Engineer: What surface does this binder cover? The target is a GIY-YIG nuclease family protein from Bacillaceae, and the design is a 63-residue minibinder.

Target sequence: MYGWLVTDAMIKSSDVGKKGWRTGLPDRGIYRFYNSDGELLYIGWSTVLLERILEHIRGRSSNSKEFHHEISTILITAAKNFDNVFKYNKNVDDVEKLMVRALNPKYNKVFKKGYSNKRKPWK

Starting binder: MKSIEKLVEILRKKGRSEETIEWAVKHFKINEKESIGASPKDRKLIIIGDNGRSAVVDLAELE

A model of the two together, with the target as the first chain:
């Protein structure tokens, strides 16, 4: 099984929201936040990815209120690049959950029970 | 690494600042450590920096 951590876009946090920042970016996928030292802060996913990133950067998300000022770099993996993981019935429950377990980001809360594709269907 | 040298060359040809190139290289190295088994033949890397400017790197050029 090929990996699903491939990076499709790298964005400086200071450039989020500037004219043209959305150019070519996917709007469905996984985002990873890093601080200026390269430490992994947070992993999330969204079907409205660019709006979600804006919310985080601007401090409008409860999930990132604690650390949104630390965000320096955003890496994006487009949803199309991990669809194969969801097609296998051997139960990747949630790509976000798998990545959080594998990469142990600083600010993701301990894996919440019941978090699965059924609650946030991958479309 | 040959892929890193190619990335730097591409970004310089696209007129990206040395600050943005250094930042991109740093996070590309992180990406290589976190990537598992992807085949990038038809894939692109989009880099947003230098005041919202987009640079598109064809991953095949880094092979």
């Amino acid at each position: 099984m090929y990996g699903w951590l491939v990076t499709d876009a790298m964005i400086k946090s200071s450039d989020v929201g500037k004219k043209g920042w959305r150019t070519g970016l996917p709007d469905r996928g996984i985002y990873r936040f890093y601080n200026s030292d390269g430490e992994l802060l947070y992993i999330g996913w969204s079907t409205v990815l660019l709006e979600r990133i804006l919310e985080h950067i601007r401090g409008r998300s409860s999930n990132s209120k604690e650390f949104h000022h630390e965000i320096s770099t955003i890496l994006i993996t487009a949803a199309k690049n991990f669809d194969n993981v969801f097609k296998y019935n051997k139960n990747v429950d949630d790509v976000e959950k798998l990545m959080v377990r594998a990469l142990n980001p600083k600010y993701n809360k301990v894996f919440k029970k019941g978090y699965s594709n059924k609650r946030k269907p991958w479309k | 690494m040959k892929s890193i040298e190619k990335l730097v060359e591409i970004l310089r040809k696209k007129g990206r600042s040395e600050e943005t190139i250094e930042w991109a290289v740093k996070h590309f190295k992180i990406n290589e450590k976190e990537s598992i088994g992807a085949s990038p033949k038809d894939r692109k890397l989009i880099i947003i920096g230098d005041n919202g400017r987009s640079a598109v790197v064809d991953l095949a050029e880094l092979e």

Analyst: It covers several strands and their neighboring loops. The binder's first strand pairs with the target's D8 to K12 strand, and the following turn meets target D15 and K18. Its second helix lies across target M10, Y34 and T73. All structures and shifts in binding here are computed, not measured. Each variant is built on the reference, the best design so far, and replaces it only if predicted to bind better.

Engineer: Does I47F improve binding to the target?

Analyst: No, predicted binding is far worse. Binder I47, in the first strand, only grazes target M10, and the variant has no reliable bound structure. The ring may disturb the binder's own packing, but the contacts don't explain the loss.

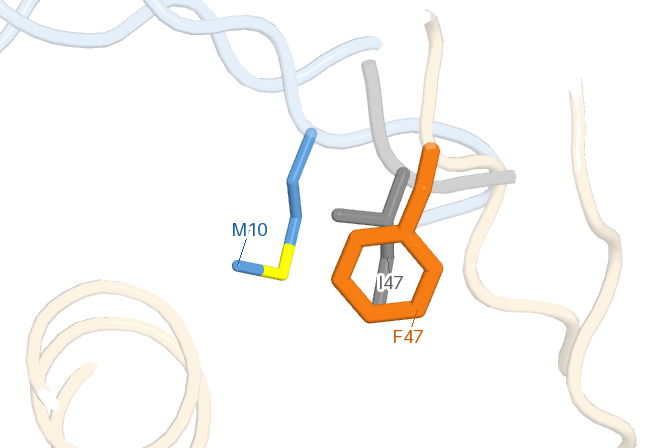
I47F overlaid on the reference pose near target M10, with the old side chain gray, the new one orange and target residues blue. These views use one predicted model apiece and draw its polar contacts as dashes; the text goes by what most predictions agree on, which may be fewer bonds.

Engineer: Is the variant with E34L, L45S and I46T predicted to strengthen or weaken binding?

Analyst: It is predicted to weaken it. In the binder's strand, S45 loses leucine's packing against target T7, A9 and M10. T46 hydrogen-bonds to the target T7 backbone but gives up pairing with D8 and M10. On the helix, L34 still touches target L103 but loses the bonds to R32 and Y34. A loosened strand is plausible, though no single change can be blamed.

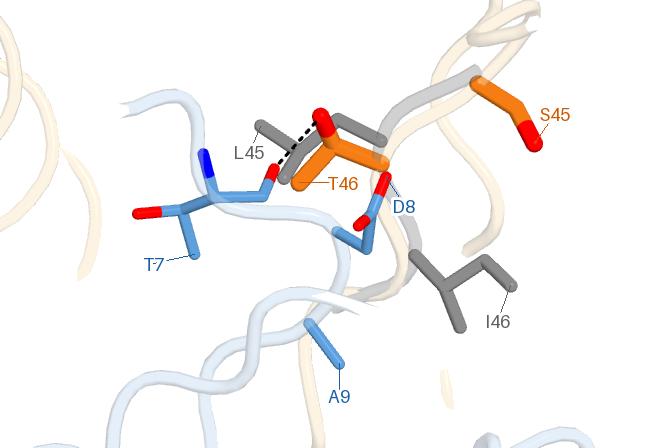
I46T and L45S near target T7, D8 and A9, with the old binder overlaid on the new pose.

Engineer: Is the variant with E19W, W23E and E34W expected to bind less well than the reference?

Analyst: Yes, far weaker binding is predicted. In the reference helix, E19 and E34 form salt bridges with target K12 and R32, while W23 rests against target M10, I11, K12 and T73. The variant cannot be placed with confidence. Replacing that broad ring with a charge is one likely cost.

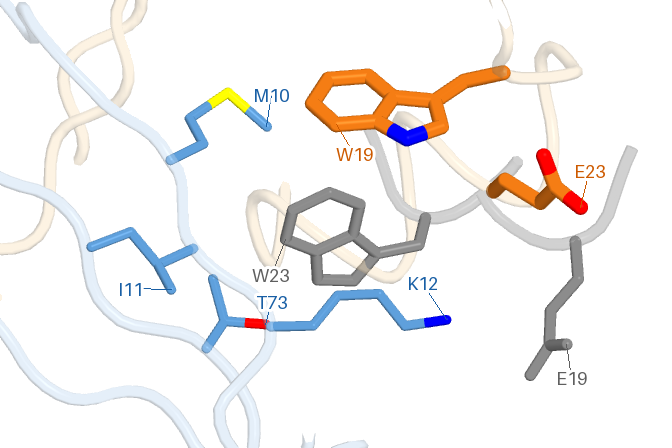
W23E and E19W overlaid on the reference pose near target M10, I11, K12 and T73.

Engineer: Is D50H deleterious to binding?

Analyst: Yes, severely so in the prediction. Binder D50 ends the first strand and bonds to target D15 through its backbone. Histidine could in principle do likewise, yet no dependable complex emerges. Aspartate may help shape the adjoining turn.

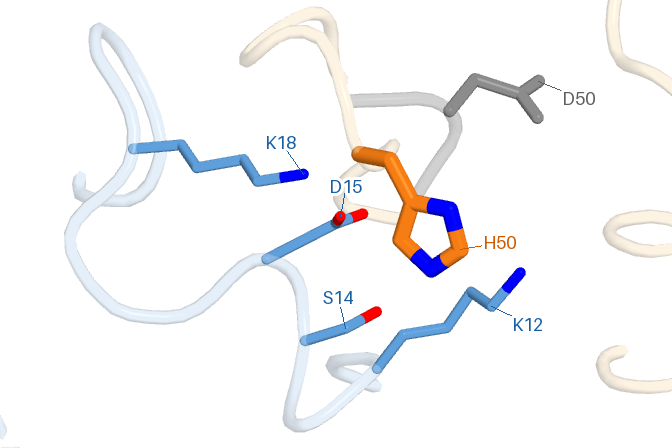
D50H overlaid on the reference pose near target K12, D15 and K18.

Engineer: Assess whether E34Q damages binding.

Analyst: It does; modelled binding suffers greatly. Binder E34 forms a salt bridge with target R32, hydrogen-bonds to target Y34 and touches L103. Glutamine keeps the size without the charge, and the binding geometry becomes uncertain. Perhaps a polar side chain here needs that charge to offset the cost of shedding water.

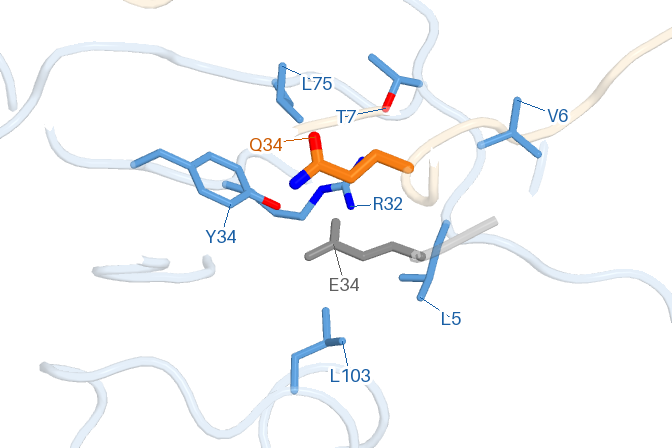
E34Q overlaid on the reference pose near target R32, Y34 and L103.

Engineer: Up, down, or flat: binding after N51D?

Analyst: Sharply down, as computed. Binder N51, in the turn, hydrogen-bonds to target K18 and, through its backbone, to D15. The variant finds no convincing placement. Aspartate might suit the lysine, but repulsion from target D15 could outweigh that.

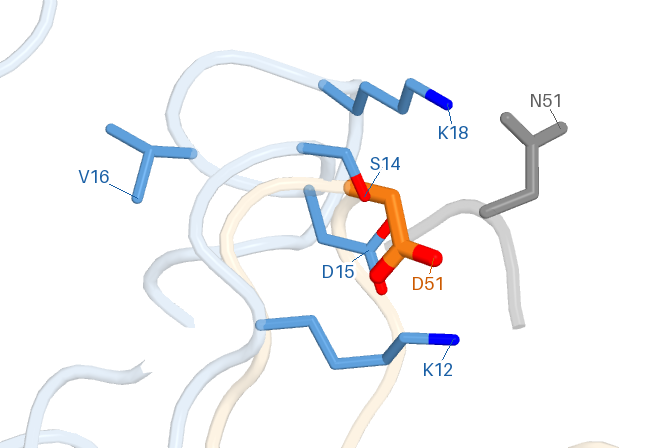
N51D overlaid on the reference pose near target D15 and K18.

Engineer: Does G52A improve binding?

Analyst: Yes, it is predicted to, and it joins the reference. This binder turn position keeps its backbone bond to target D15, and the added methyl meets target W21, probably burying a little more nonpolar surface. Elsewhere, binder T20 gains a hydrogen bond to target K12, while binder I48 loses contact with W21 and binder G49 its bond to D15.

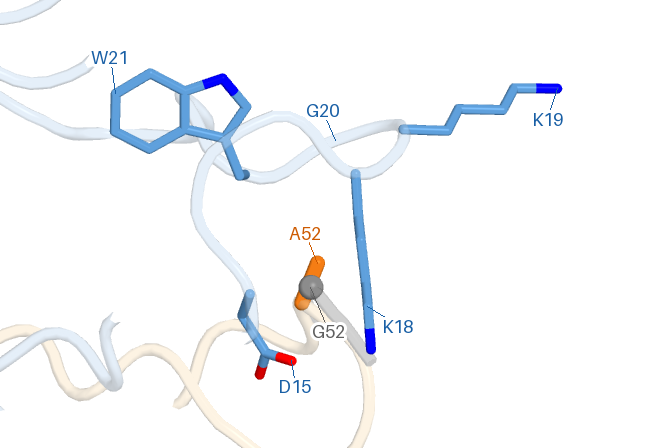
G52A beside target D15, K18 and W21.

Engineer: Is R43Q predicted to strengthen or weaken binding?

Analyst: It is predicted to weaken it greatly. Binder R43, in the loop before the first strand, lies against target V6 and N81 and forms a salt bridge with D8. With glutamine, no trustworthy arrangement appears, suggesting that arginine's charge, reach or both matter.

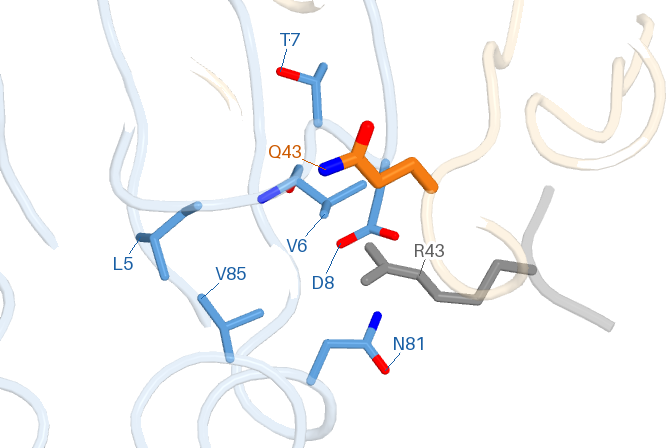
R43Q overlaid on the reference pose near target V6, D8 and N81.

Engineer: Would one expect K26E to bind less well than the reference?

Analyst: Yes, much weaker binding is expected. Binder K26, on the second helix, donates a hydrogen bond to the target S36 backbone. Glutamate cannot, and it may also repel target D37, though the variant's position is unresolved.

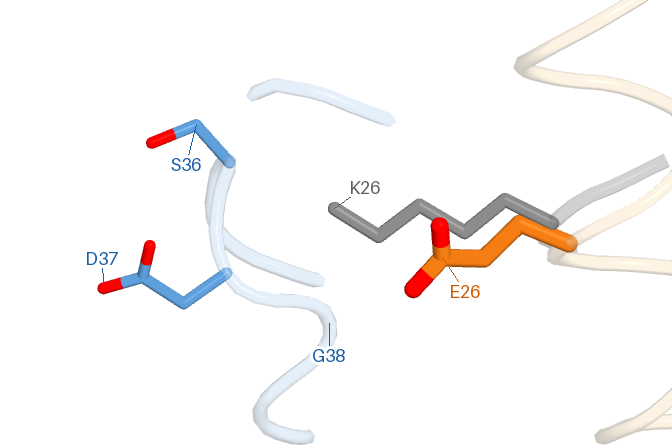
K26E overlaid on the reference pose near target S36, D37 and G38.

Engineer: Is the combination of K26R, I30L and K33T deleterious?

Analyst: Yes, it is predicted to be highly deleterious. Along the reference helix, K26 bonds to target S36, I30 rests on target Y34 and G38, and K33 has no lasting contact. The arginine and leucine look conservative, but with no reliable complex, the cause stays open.

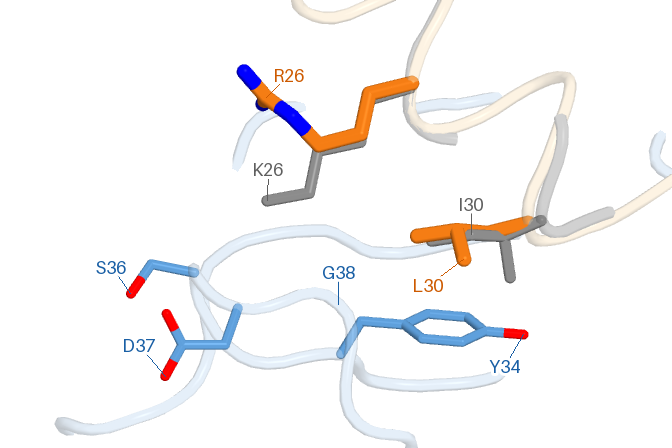
K26R and I30L overlaid on the reference pose near target Y34, S36 and G38.

Engineer: Assess whether T20D, W23Q and H27W together damage binding.

Analyst: They do; computed binding suffers badly. On the helix, D20 turns a hydrogen bond with target K12 into a salt bridge, and W27 keeps histidine's contacts while adding target G38 and L75. However, Q23 retains only the hydrogen bond to target T73, losing tryptophan's packing across M10, I11, K12 and T73. That loss may outweigh the gains.

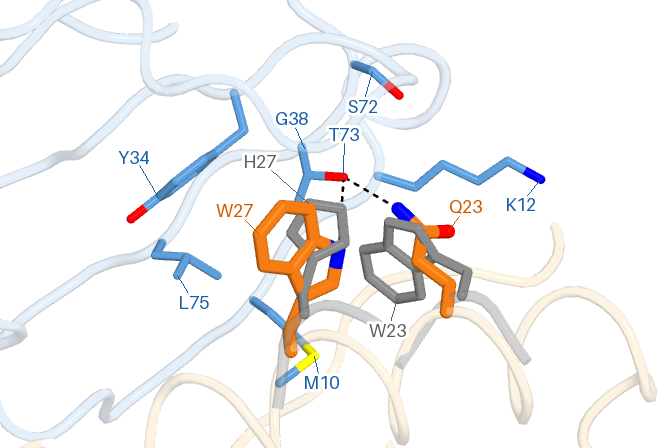
H27W and W23Q beside target M10, K12, Y34 and T73.

Engineer: Up, down, or flat: binding after H27Y and N31D?

Analyst: Up, in the prediction, and both are carried forward. Binder Y27 keeps the packing against target M10, Y34 and T73, adds G38, and hydrogen-bonds to the N35 backbone instead of T73. Binder D31 keeps its bond to target T7, touches L75, and converts a hydrogen bond with R32 into a salt bridge. The larger ring, the charge pairing or both could be responsible.

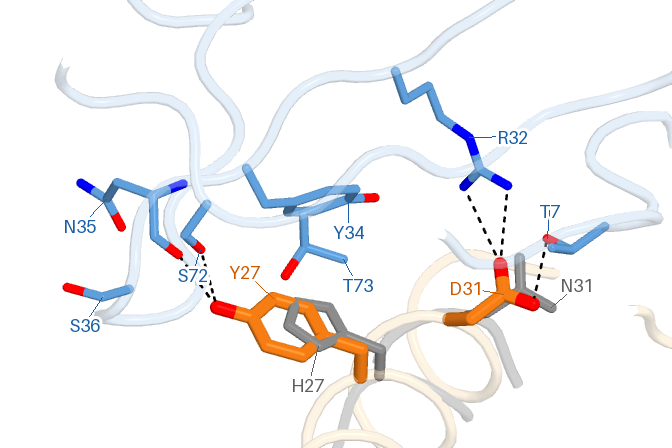
H27Y and N31D beside target T7, R32, Y34, N35 and T73.

Engineer: Do K26I, I30L and D31H improve binding?

Analyst: No, they make predicted binding worse. Binder I26 loses the bond to target S36, and L30 loses the packing against target Y34 and G38. Binder H31 hydrogen-bonds to target R32 and Y34 but lacks the salt bridge. Binder E34 also lets go of target Y34. The helix seems less well seated, despite a salt bridge gained between binder E19 and target K12.

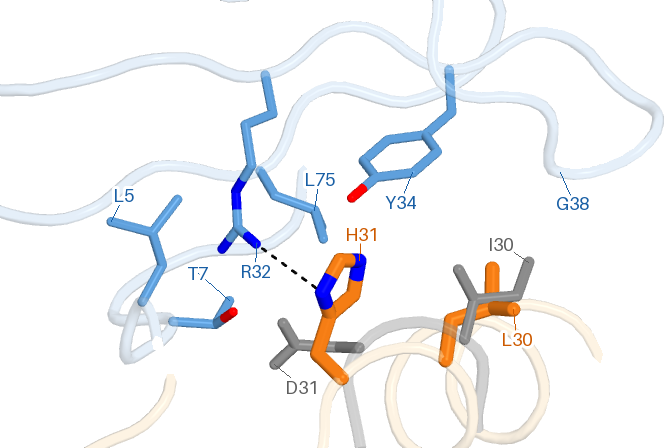
D31H and I30L beside target R32, Y34, G38 and L75.

Engineer: Is E34D predicted to strengthen or weaken binding?

Analyst: It is predicted to weaken it by a wide margin. Binder E34 reaches target R32 and Y34, whereas the aspartate variant has no well-defined placement. Charge alone is evidently insufficient. The shorter side chain may miss those partners, and aspartate is less comfortable in a helix.

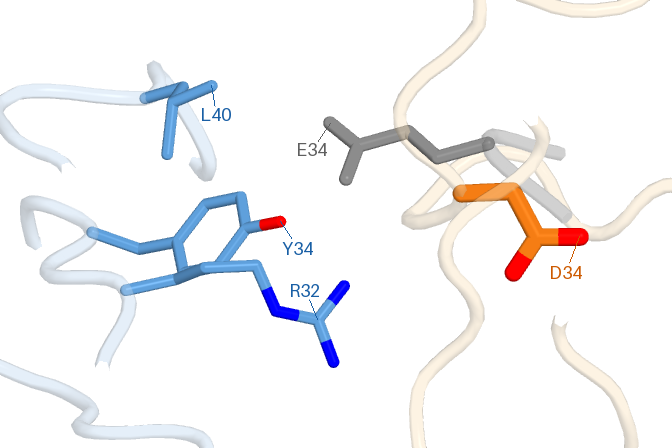
E34D beside target R32, Y34 and L40.

Engineer: Is the variant with E32L, E34V and P40Y expected to bind less well than the reference?

Analyst: No, better binding is predicted, and this becomes the reference. Binder V34 trades the bonds to target R32 and Y34 for nonpolar contact with L5 and L103. Binder Y40 lies against target V6, as proline did, and position 32 makes no steady contact either way. Binder A38 gains target G3, while binder D31 loses target L75 and binder S35 its bond to L5. With D31 already pairing with R32, the glutamate may be dispensable, but valine's contribution isn't isolated.

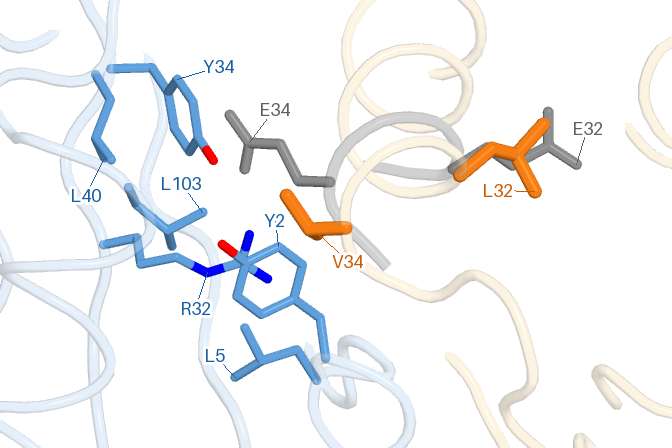
E34V and E32L with target L5, R32, Y34 and L103.

Engineer: Are V34Y, I48F and D50V deleterious together?

Analyst: Yes, strongly so as modelled. The new tyrosine keeps valine's partners. Binder F48 still touches target I11 and W21, but loses L25 and the backbone pairing with K12. Binder V50 loses a faint contact with target D15, binder N51 loses its bond there, and binder I46 leaves target G24 and L25. The bulkier ring may pry the strand away, though V50 could also upset the turn.

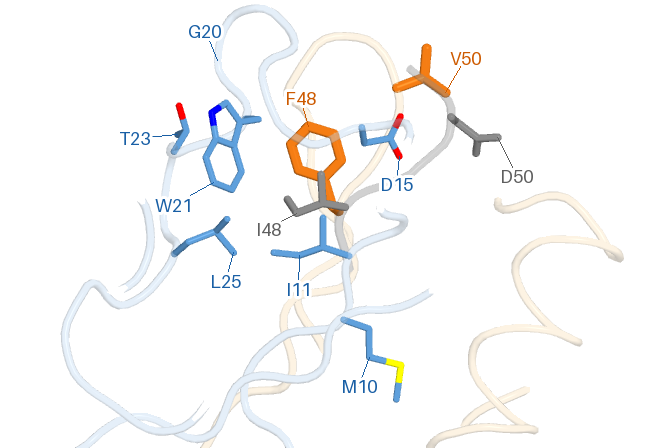
I48F and D50V beside target I11, D15, W21 and L25.

Engineer: Assess whether T20S with I47N damages binding.

Analyst: It does; predicted binding falls steeply. Binder T20 and I47 only brush target K12 and M10, respectively, and the variant gives no credible complex, so contacts explain little. Taken with I47F, this hints that isoleucine supports the binder's own fold.

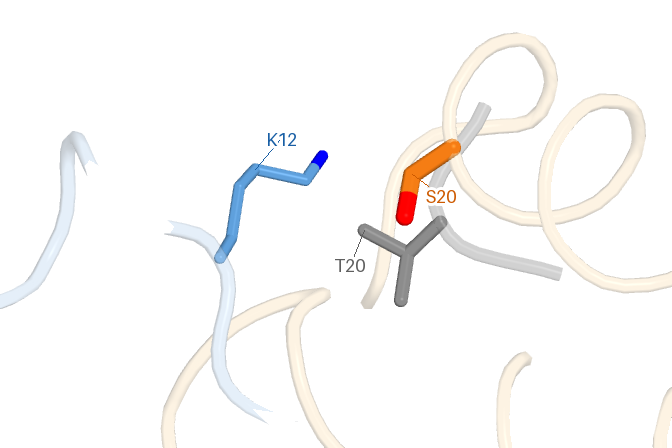
T20S overlaid on the reference pose near target K12.

Engineer: Up, down, or flat: binding after I30S and D50N?

Analyst: Far down, by prediction. Binder I30 rests on target Y34, and binder D50 just skims target D15. How the variant would sit is unclear. Serine may forfeit nonpolar packing and asparagine may alter the turn, but their effects can't be separated.

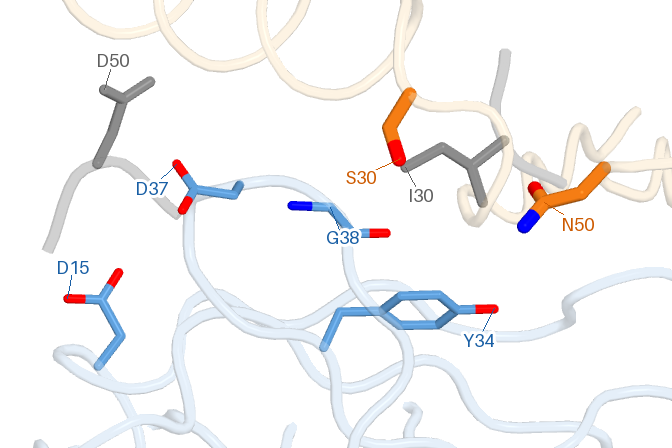
I30S and D50N with target D15, Y34, D37 and G38.

Engineer: Which design comes out best overall?

Analyst: The one carrying H27Y, N31D, E32L, E34V, P40Y and G52A. It is predicted to bind far better than the start, with a confidently modelled interface.

Final binder: MKSIEKLVEILRKKGRSEETIEWAVKYFKIDLKVSIGASYKDRKLIIIGDNARSAVVDLAELE

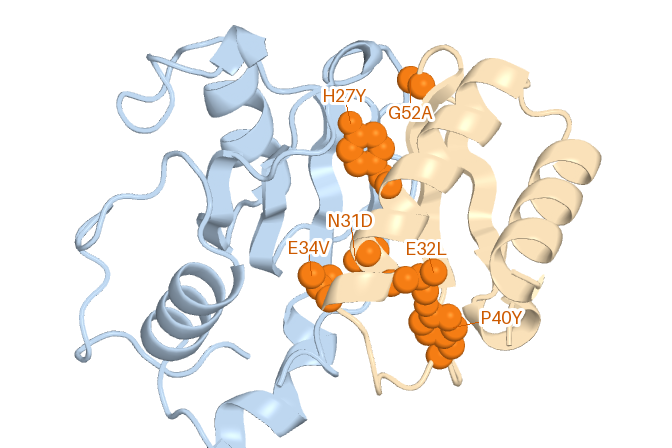
The whole final complex, with the target pale blue, the binder pale orange and side chains that differ from the start as orange spheres.

Engineer: What does this target want from a binder?

Analyst: The predictions favor a strand that pairs with target D8, M10 and K12 and carries aliphatic side chains, as binder L45, I46 and I48 do. Before it, binder R43 supplies a long, positive partner for target D8. After it, neutral N51 and small A52 fit the turn against target D15, K18 and W21.

On the binder's helix, they favor aromatic W23 and Y27 over target M10 and T73, K26 bonding to target S36, and I30 against target Y34. Acidic D31 pairs with target R32, and in that company V34 sits well against target L5 and L103. Several of these preferences rest on grouped changes.

They argue against acids at binder positions 26 and 51, glutamine or aspartate at 34, losing the W23 ring or R43, and polar or aromatic replacements for the strand's aliphatic residues. They also favor keeping binder I47 and D50: both hardly touch the target in the final design, yet every variant altering either is predicted to bind far worse.